# Tuning a minibinder against a Mycobacteriales thioesterase family protein

Target sequence: MSGQAGGRSESGGQAGGRSESGSPFQDLTTLERQGDDVFGATIADTWTIGPKVHGGAMMALCGAAAEQRLAVPDVLPLAVSANYLNAPDPGPVTLETVVRKQGRRVSHVDVVLSQNGKPAVRAVVTLGVPDSQAPRHTVGSSSMSASPPDDASAVAAGHPMAEIVHVATGCDMRIDPSSAHFLTGAVGESEIRLWVRPRPDDEADPTTAALFAIMTGDISPPATMNRGMFGWAPTVQLTTYLRRRPAPGWLRVVASSTVIGETWFEEDHTVVDSTGAVVVQSRQLAMVPFN

Starting binder sequence: DVKYEILNLMYEAAYGPPGFKDDPTPEEYELLKEIVKLLKKAFKLIKKLEDGDDEDKEEIKKKMRKIAKKIKKKMKELRAL

The two are predicted to dock like this:
């Protein structure tokens, strides 16, 4: 009789600990193939903010489905362009894929993430082999330190903000308090800086680490909060580029908004790895909170 | 810590109505607007807490607890719609 399994990997051996998986992001992005073009996933409560599944996690799921549909060595999502239609709940989802082009250097796969028959995300995924050599040109890197300083605000399991920002329990997040003006009731620049690192077992798997970096293209609190603008600010469209595989270590995230209009704002993320290389760039269009 | 309770409510509000919904109904929009008004008041109290003298801080926290309760109640009402 299979399927009963007392097959649990307890990372017991510590006082009082019930363990979760040591690789919670790999668990998220490990899909069950349900047909030639269809995959299933179960989104754990970890990958939510409040009651809503995190948009970056859904983007990473769409990338994972496209990658697994092609199953070509070294080919990863290079661009994920997602339209967010509905916010699913944690739990089972399906990912339907359509290969639009499979070329030697560039492939295109459409992905629809659905829950209970309702589409939640429609994504267009461009796939290829990421660059791996030193850039022929770059204009700079991050001004952030390679690792969080002592005064960085951890948002980890046990921190009060992890009661709502559940994604912070699946990884290590440290906010630069000098950039998060809303934490002290202040209004300041529409730029937020944070360090993010996957769990060690997630970081050790190269494909999982790359998909995690894609998720960090949508990891910051909304920049509108630094402007004292609160309320519902849904992301409607997000494009994320994976520029290279991340090196192990902290990801340095700068999130910023240039124009907050009456109805719409954009928010960019630039993500730099431990070596100083740009690994992810993203831009989203979101609605300014009503009122 | 009531400050973080309010910050969490600000985060949650940014992600919109709970559940699997397309657009808020007019009823849901009215609740969202009420929540925003309360969040703005709570934000001003966070600033007063950070700027204020120690003797004022307990009075400010008391006001923050009252507002956090109101916001939580409104968010529960929103979930029930």
């Amino acid at each position: 009789m299979s399927g009963q399994a007392g097959g649990r990997s307890e990372s017991g051996g510590q006082a009082g600990g019930r363990s979760e998986s040591g690789s919670p992001f790999q668990d998220l992005t490990t899909l069950e193939r349900q047909g030639d073009d269809v995959f299933g996933a179960t989104i754990a409560d970890t990958w939510t903010i409040g009651p809503k599944v995190h948009g970056g996690a859904m983007m990473a799921l769409c990338g994972a489905a496209a990658e697994q549909r092609l199953a070509v060595p070294d080919v990863l999502p290079l661009a994920v362009s997602a339209n967010y239609l509905n916010a699913p709940d944690p739990g089972p989802v399906t990912l339907e894929t359509v290969v639009r082009k499979q070329g030697r250097r560039v492939s295109h796969v459409d992905v629809v993430l659905s829950q209970n028959g309702k589409p939640a995300v429609r994504a267009v995924v461009t796939l290829g082999v990421p660059d791996s050599q030193a850039p022929r040109h770059t204009v700079g890197s991050s001004s952030m330190s390679a690792s969080p300083p002592d005064d960085a605000s951890a948002v980890a399991a046990g921190h009060p903000m992890a009661e709502i920002v559940h994604v912070a329990t699946g990884c290590d997040m440290r906010i630069d308090p000098s950039s998060a003006h809303f934490l002290t009731g202040a209004v300041g620049e529409s730029e937020i800086r944070l360090w993010v690192r996957p769990r060690p077992d997630d970081e050790a798997d190269p494909t999982t680490a790359a998909l995690f970096a894609i998720m960090t293209g949508d990891i910051s609190p909304p920049a509108t909060m630094n402007r004292g603008m609160f309320g519902w600010a849904p992301t409607v469209q997000l494009t994320t580029y994976l520029r290279r595989r991340p090196a192990p270590g902290w990801l340095r995230v700068v999130a910023s908004s240039t124009v907050i209009g009456e109805t719409w704002f954009e928010e960019d993320h630039t993500v730099v790895d431990s070596t100083g290389a740009v690994v992810v760039q993203s831009r989203q269009l979101a609605m300014v909170p009503f009122n | 810590d009531v400050k973080y309770e309010i910050l969490n409510l600000m985060y949650e509000a940014a992600y919109g109505p709970p559940g699997f919904k397309d657009d808020p109904t007019p009823e849901e929009y009215e609740l969202l607007k009420e929540i925003v008004k309360l969040l703005k008041k709570a934000f001003k109290l966070i600033k007063k807490l950070e700027d204020g003298d120690d003797e004022d801080k307990e009075e400010i926290k008391k006001k923050m607890r009252k507002i956090a309760k109101k916001i939580k109640k409104k968010m529960k009402e929103l979930r029930a719609l």

The target is a thioesterase family protein from Mycobacteriales, possibly a single domain of it, and the binder has 81 residues. Binder helix 1 lies along target residues His159 to Val165 and also reaches Phe182, Leu183, Pro221 and the loop from Phe230 to Ala233. Helix 2 covers target Phe230 and much of Phe182 to Val187, while the binder loop between these helices touches Pro51, Asn86, Ala87 and Trp232. All structures here are computed, and each effect is judged from how a prediction rates the interface, with nothing measured in a lab.

Each variant is built on the running best and compared with it. Mutated residues always belong to the binder.

1. Asn8 to Met in helix 1, with Lys47 to Asn in helix 2, is predicted to bind worse. Asn8 hydrogen bonds to the backbone of target Pro160 and rests against Met161 and Ile164. Methionine lacks the amide for that bond and lies against Glu163 and Ile164 instead. Asn47 keeps the contact with target Gly185 and adds a hydrogen bond to its backbone. One bond is traded for another, and neither mutation can be singled out as the cause.

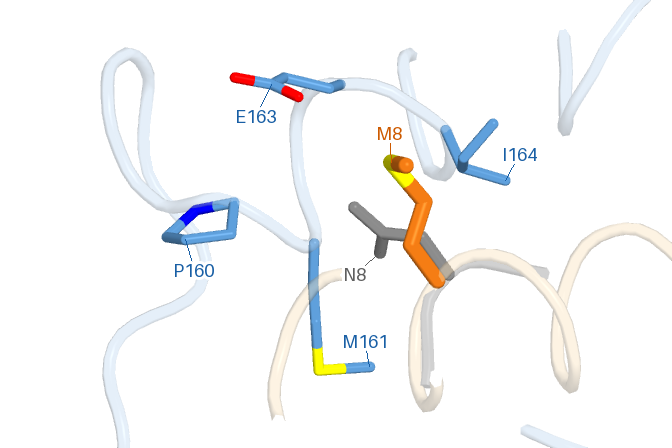
Asn8 to Met is shown with target Pro160, Met161, Glu163 and Ile164, with the old side chain gray, the new one orange and target residues blue, as in all close-ups. These views use one predicted model apiece and draw its polar contacts as dashes; the description keeps to bonds found in a majority of the models.

2. Gly16 to Glu and Asp22 to Ser, both in the loop, leave the prediction about level. Gly16 only grazes target Lys52 and Trp232, whereas glutamate reaches far enough to rest on Pro51. Position 22 swaps a faint contact with target Leu85 for faint ones with Trp232 and Met287. The added contact brings no evident gain, and the starting design remains the running best.

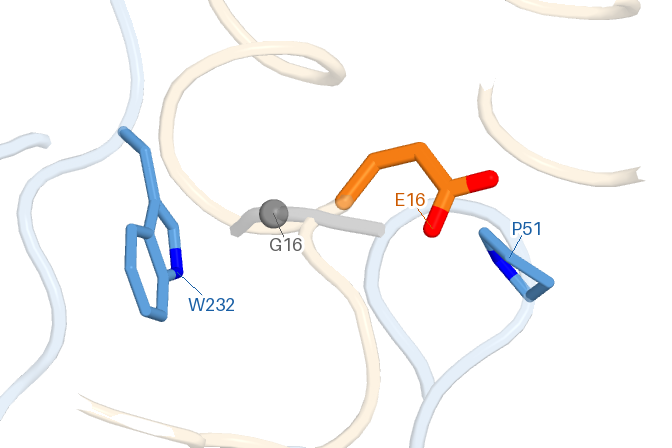
Gly16 to Glu is shown with target Pro51 and Trp232.

3. Val36 to Leu and Glu50 to Asp, both in helix 2, come out behind in the prediction. Val36 skims target Phe230, Gly231 and Phe290. The larger leucine settles against Phe230, but binder Leu39 loses its own contact with that ring. Asp50 meets target Thr184 as the glutamate did. Leucine may simply displace a useful neighbor, though the shorter acid could also contribute.

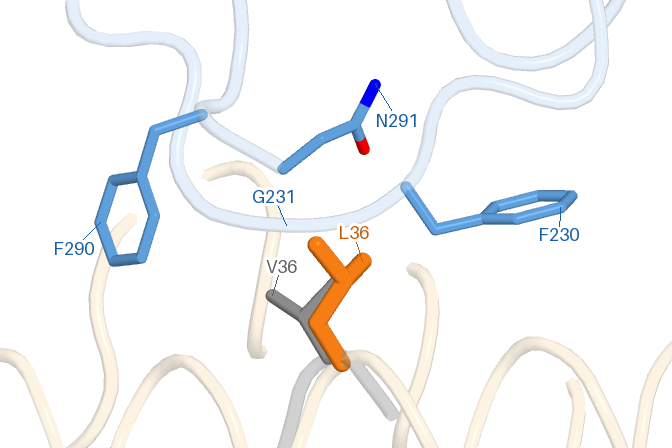
Val36 to Leu is shown with target Phe230, Gly231, Phe290 and Asn291.

4. Glu12 to Thr with Ala13 to Tyr, in helix 1, is expected to hurt. Glu12 lies against target Pro51 and Ile164, which the shorter threonine hardly reaches. Tyr13 keeps the backbone hydrogen bond to target Trp232 and adds contact with Gly231. The cost could come from reduced reach at 12 or from a bulky ring so near the target's main chain.

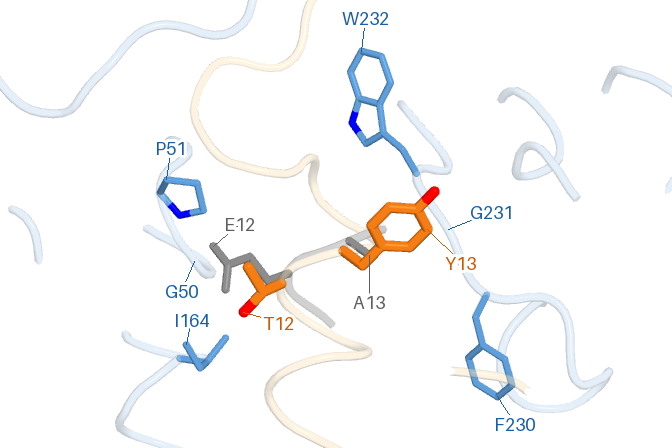
Ala13 to Tyr and Glu12 to Thr are shown with target Gly50, Pro51, Ile164, Phe230, Gly231 and Trp232.

5. Ala14 to Val, in helix 1, is predicted to be harmless but no improvement. The backbone hydrogen bond to target Ala233 survives, and valine's extra methyl groups meet Pro222. There seems to be room for a slightly larger nonpolar group, but the mutation is not kept.

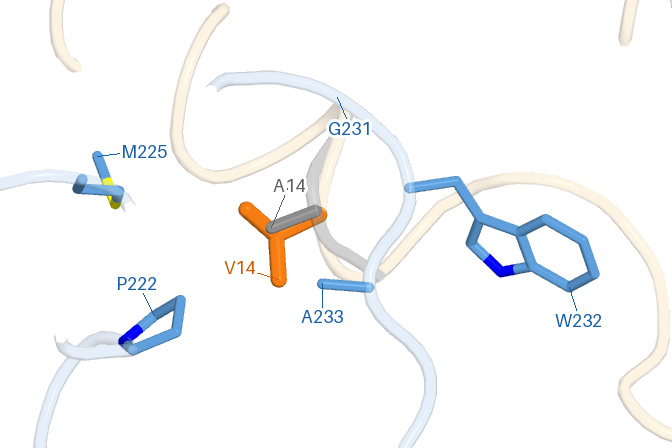
Ala14 to Val is shown with target Pro222, Met225, Gly231, Trp232 and Ala233.

6. For Ala13 to Ser and Tyr15 to His, in helix 1, the predicted effect is neutral. Ser13 preserves the bond to target Trp232, which uses only backbone atoms. His15 sits against target Ile49 as tyrosine did, suggesting that a smaller, more polar ring can do the same job.

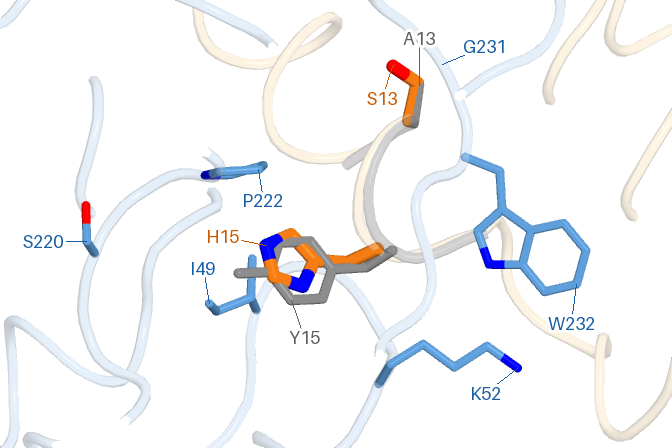
Tyr15 to His and Ala13 to Ser are shown with target Ile49, Lys52, Ser220, Pro222, Gly231 and Trp232.

7. Leu7 to Ala in helix 1 and Phe43 to Tyr in helix 2 make little predicted difference. Alanine gives up most of leucine's contact with target Phe182 and Leu183. Tyr43 stays on Phe182, Gly185, Ala186 and Phe230, leaves Val187 and Gly228, and hydrogen bonds to the backbones of His181 and Ala186. Elsewhere, binder Tyr4 gains target Leu183 and Tyr11 gains Met225, while Lys3 loses its bond to Leu183 and Glu12 leaves Ile164. Gains and losses may cancel.

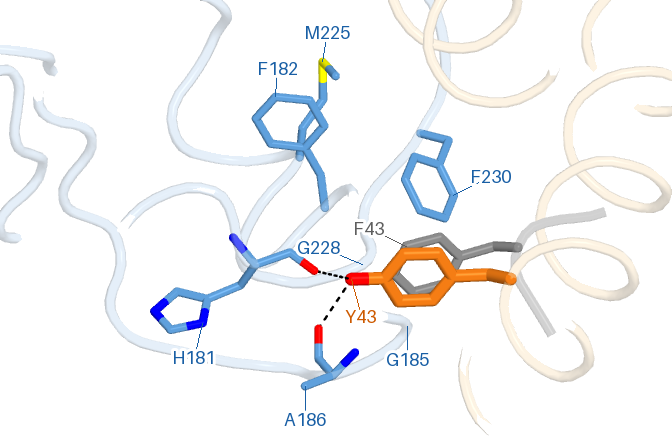
Phe43 to Tyr is shown with target His181, Phe182, Gly185, Ala186, Met225, Gly228 and Phe230.

8. Tyr4 to Phe in helix 1, paired with Lys40 to Ile in helix 2, is expected neither to help nor to hurt. Phe4 covers the same target residues, His159, Pro160 and Met161, so the hydroxyl appears dispensable in this setting. Position 40 stays at the margin, brushing target Phe230 in place of Asn291, and binder Leu7 slips off Phe182.

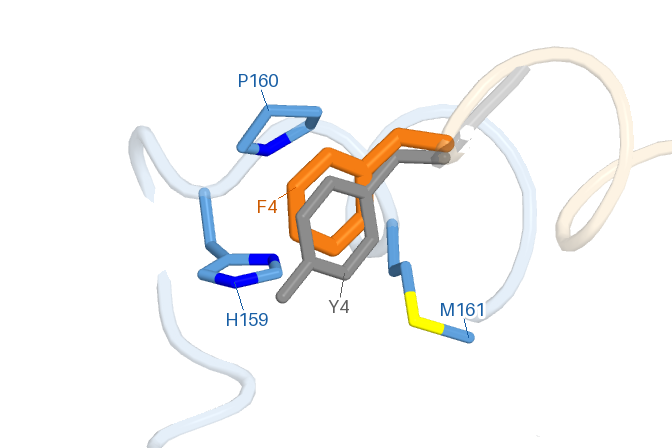
Tyr4 to Phe is shown with target His159, Pro160 and Met161.

9. Lys3 to Ala, near the start of helix 1, is predicted to be harmful. Lysine's long side chain donates a hydrogen bond to the backbone of target Leu183, while alanine makes no lasting target contact. This lone mutation suggests that lysine helps secure the helix end. The bond also disappears in variant 7 without a net penalty, however, so other contacts may be able to replace it.

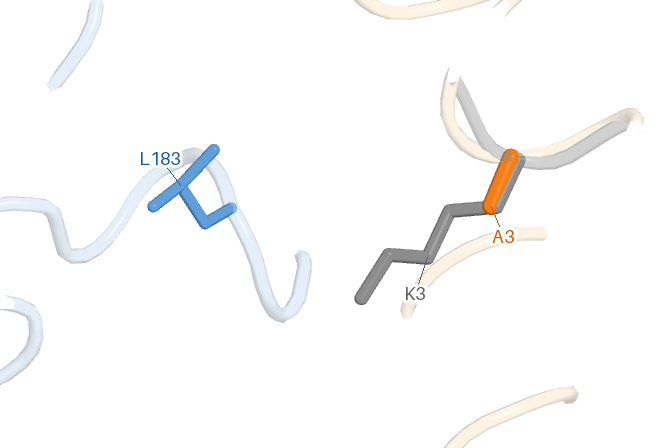
Lys3 to Ala is shown with target Leu183.

10. With Glu50 to His, in helix 2, the prediction hardly moves. Both side chains rest against target Thr184, so this contact does not seem to need a negative charge.

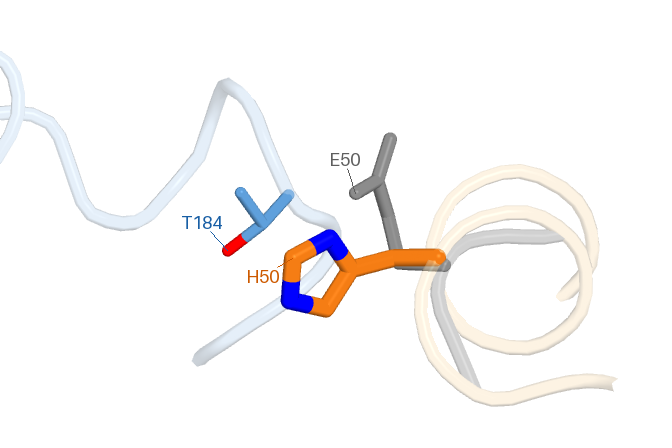
Glu50 to His is shown with target Thr184.

11. Met10 to Arg, in helix 1, is predicted to bind far worse. Methionine lays its flexible, nonpolar side chain against target Phe230. With arginine, the model finds no reliable placement for the binder, so its contacts cannot be read. A likely explanation is that a large charged group is costly to bury in this greasy patch.

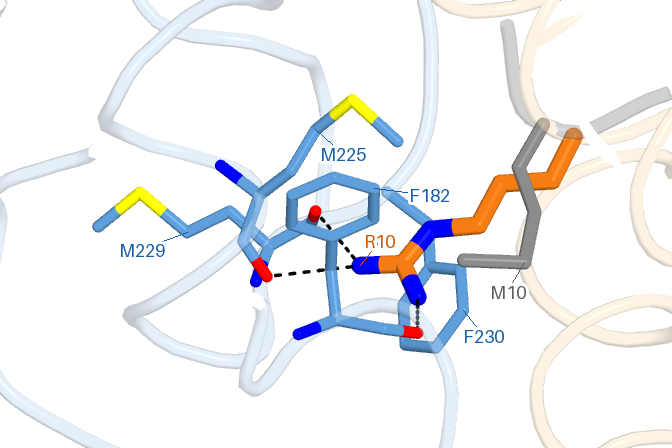
Met10 to Arg is shown with target Phe182, Met225, Met229 and Phe230.

12. Asn8 to Gly, in helix 1, comes out about even in the prediction. The hydrogen bond to target Pro160 goes, and only slight contact with Met161 and Ile164 remains. Neighbors adjust: binder Leu7 meets target Met161, Leu9 meets Ile164, and Tyr11 leaves Met161 while bonding to the backbone of Ile219. The Asn8 bond thus looks replaceable, and its loss alone is unlikely to explain variant 1.

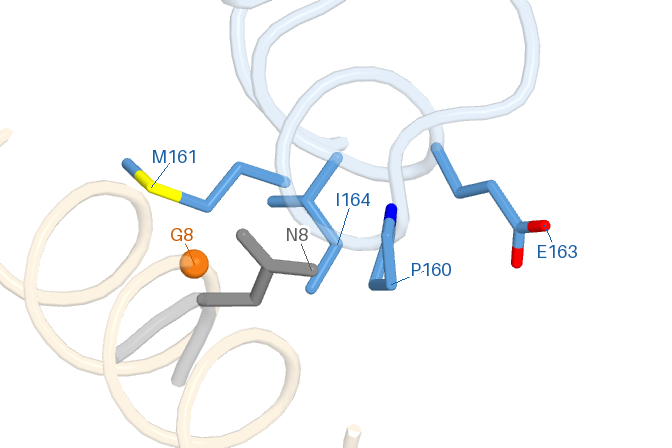
Asn8 to Gly is shown with target Pro160, Met161, Glu163 and Ile164.

13. Pro17 to Phe and Phe20 to Ser, in the loop, have no clear predicted effect. Pro17's packing against target Trp232 and Phe20's against Asn86 and Ala87 give way to glancing contacts, while binder Lys40 gains a hydrogen bond to target Asn291. As in variant 2, the loop seems forgiving. The starting design is still the running best.

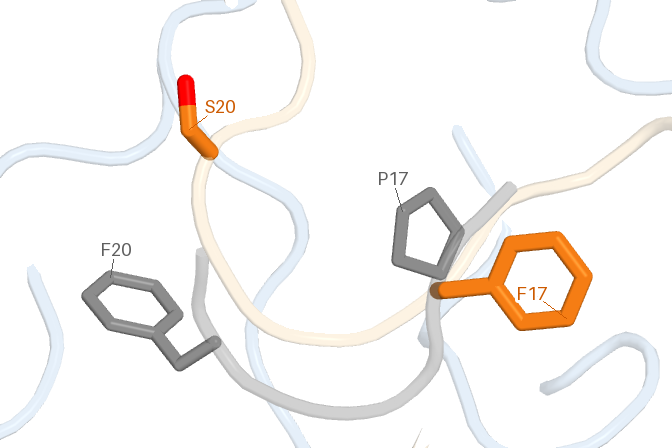
Phe20 to Ser and Pro17 to Phe are shown with the old binder laid onto the new pose, with no target residue near enough to draw.

14. Tyr11 to Phe in helix 1, with Val36 to Asn in helix 2, comes out ahead in the prediction. Phe11 keeps tyrosine's contacts with target Met161, Val165 and Pro221 and adds Phe182 and Met225. Dropping the hydroxyl plausibly suits this nonpolar pocket. Asn36 replaces valine's loose contacts with a hydrogen bond from its amide to the backbone of target Phe290. Binder Lys33 also reaches target Asn291, while Glu12 leaves Ile164. Either mutation or both could be responsible, and both enter the new running best.

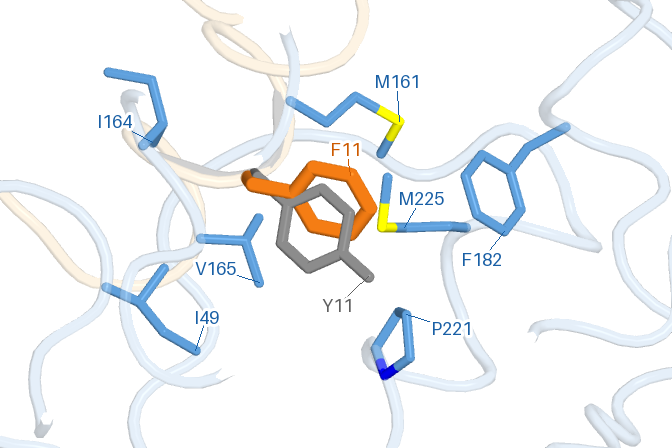
Tyr11 to Phe is shown with target Ile49, Met161, Ile164, Val165, Phe182, Pro221 and Met225.

15. Glu50 to Lys, in helix 2, is predicted to bind about as well as the running best. Lysine keeps only a light touch on target Thr184. Binder Tyr4 gains contact with target Gly158 and a hydrogen bond to Glu163, and Phe11 leaves Val165. Even reversed charge appears tolerated at 50, but the glutamate stays.

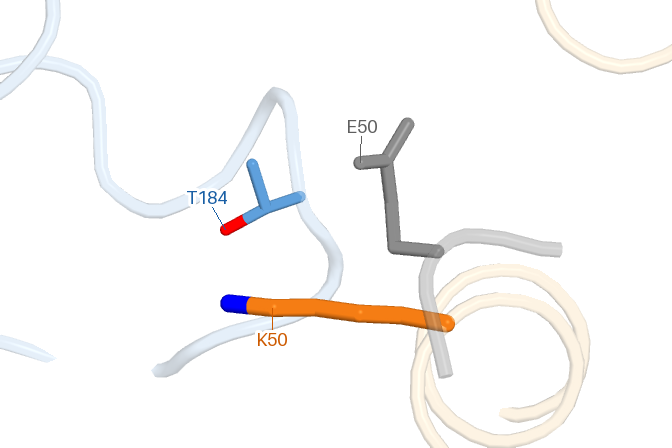
Glu50 to Lys is shown with target Thr184.

16. For Leu32 to Glu, in helix 2, the predicted effect is positive. Both residues lie against target Phe290, glutamate presumably through its nonpolar stem, so the local contact does not explain the gain. Farther away, binder Tyr4 gains target Gly158 and a hydrogen bond to Glu163, and Leu7 gains Pro160. Asn8 leaves Ile164, Phe11 leaves Val165, and Ala14 loses its backbone bond to Ala233. The binder may sit a little differently, although similar Tyr4 contacts bring no gain in variant 15. The mutation is carried forward.

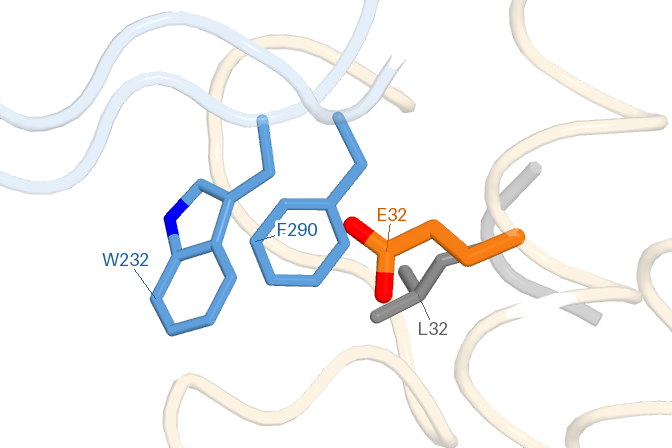
Leu32 to Glu is shown with target Trp232 and Phe290.

The best design overall combines Tyr11 to Phe, Leu32 to Glu and Val36 to Asn. It is predicted to bind far better than the starting design, with a confidently modelled interface.

Final binder sequence: DVKYEILNLMFEAAYGPPGFKDDPTPEEYELEKEINKLLKKAFKLIKKLEDGDDEDKEEIKKKMRKIAKKIKKKMKELRAL

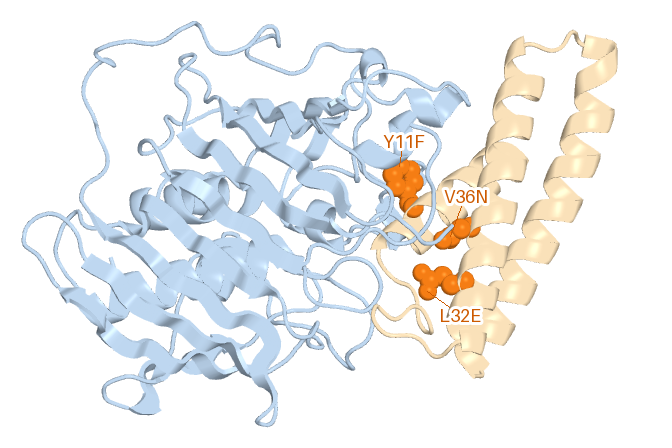
The whole final complex is shown with the target pale blue, the binder pale orange and the side chains that differ from the start as orange spheres.

The predictions favor a nonpolar center on this target. In the final model, binder Met10 lies against target Phe182, Met225 and Phe230, and Phe11 fills the neighboring pocket lined by Met161, Ile164, Phe182, Leu183, Pro221 and Met225. Leu39 and an aromatic ring at 43 also cover Phe230, with that ring extending over Phe182 and Gly185 to Val187.

Around this center, the predictions favor side chains that can hydrogen bond to the target's backbone: Lys3 to Leu183 and Asn36 to Phe290, although Asn36 is tested only alongside Phe11. Glutamate is preferred over leucine at 32, for reasons that remain unclear. A ring at 4 or 15 and a small residue at 13 or 14 appear sufficient, while the loop and position 50 accept varied chemistry.

The clearest things to avoid are arginine at 10 and trimming Lys3 to alanine. Added bulk at 8, 13 or 36 also deserves caution, though each of those predicted losses involves a second mutation.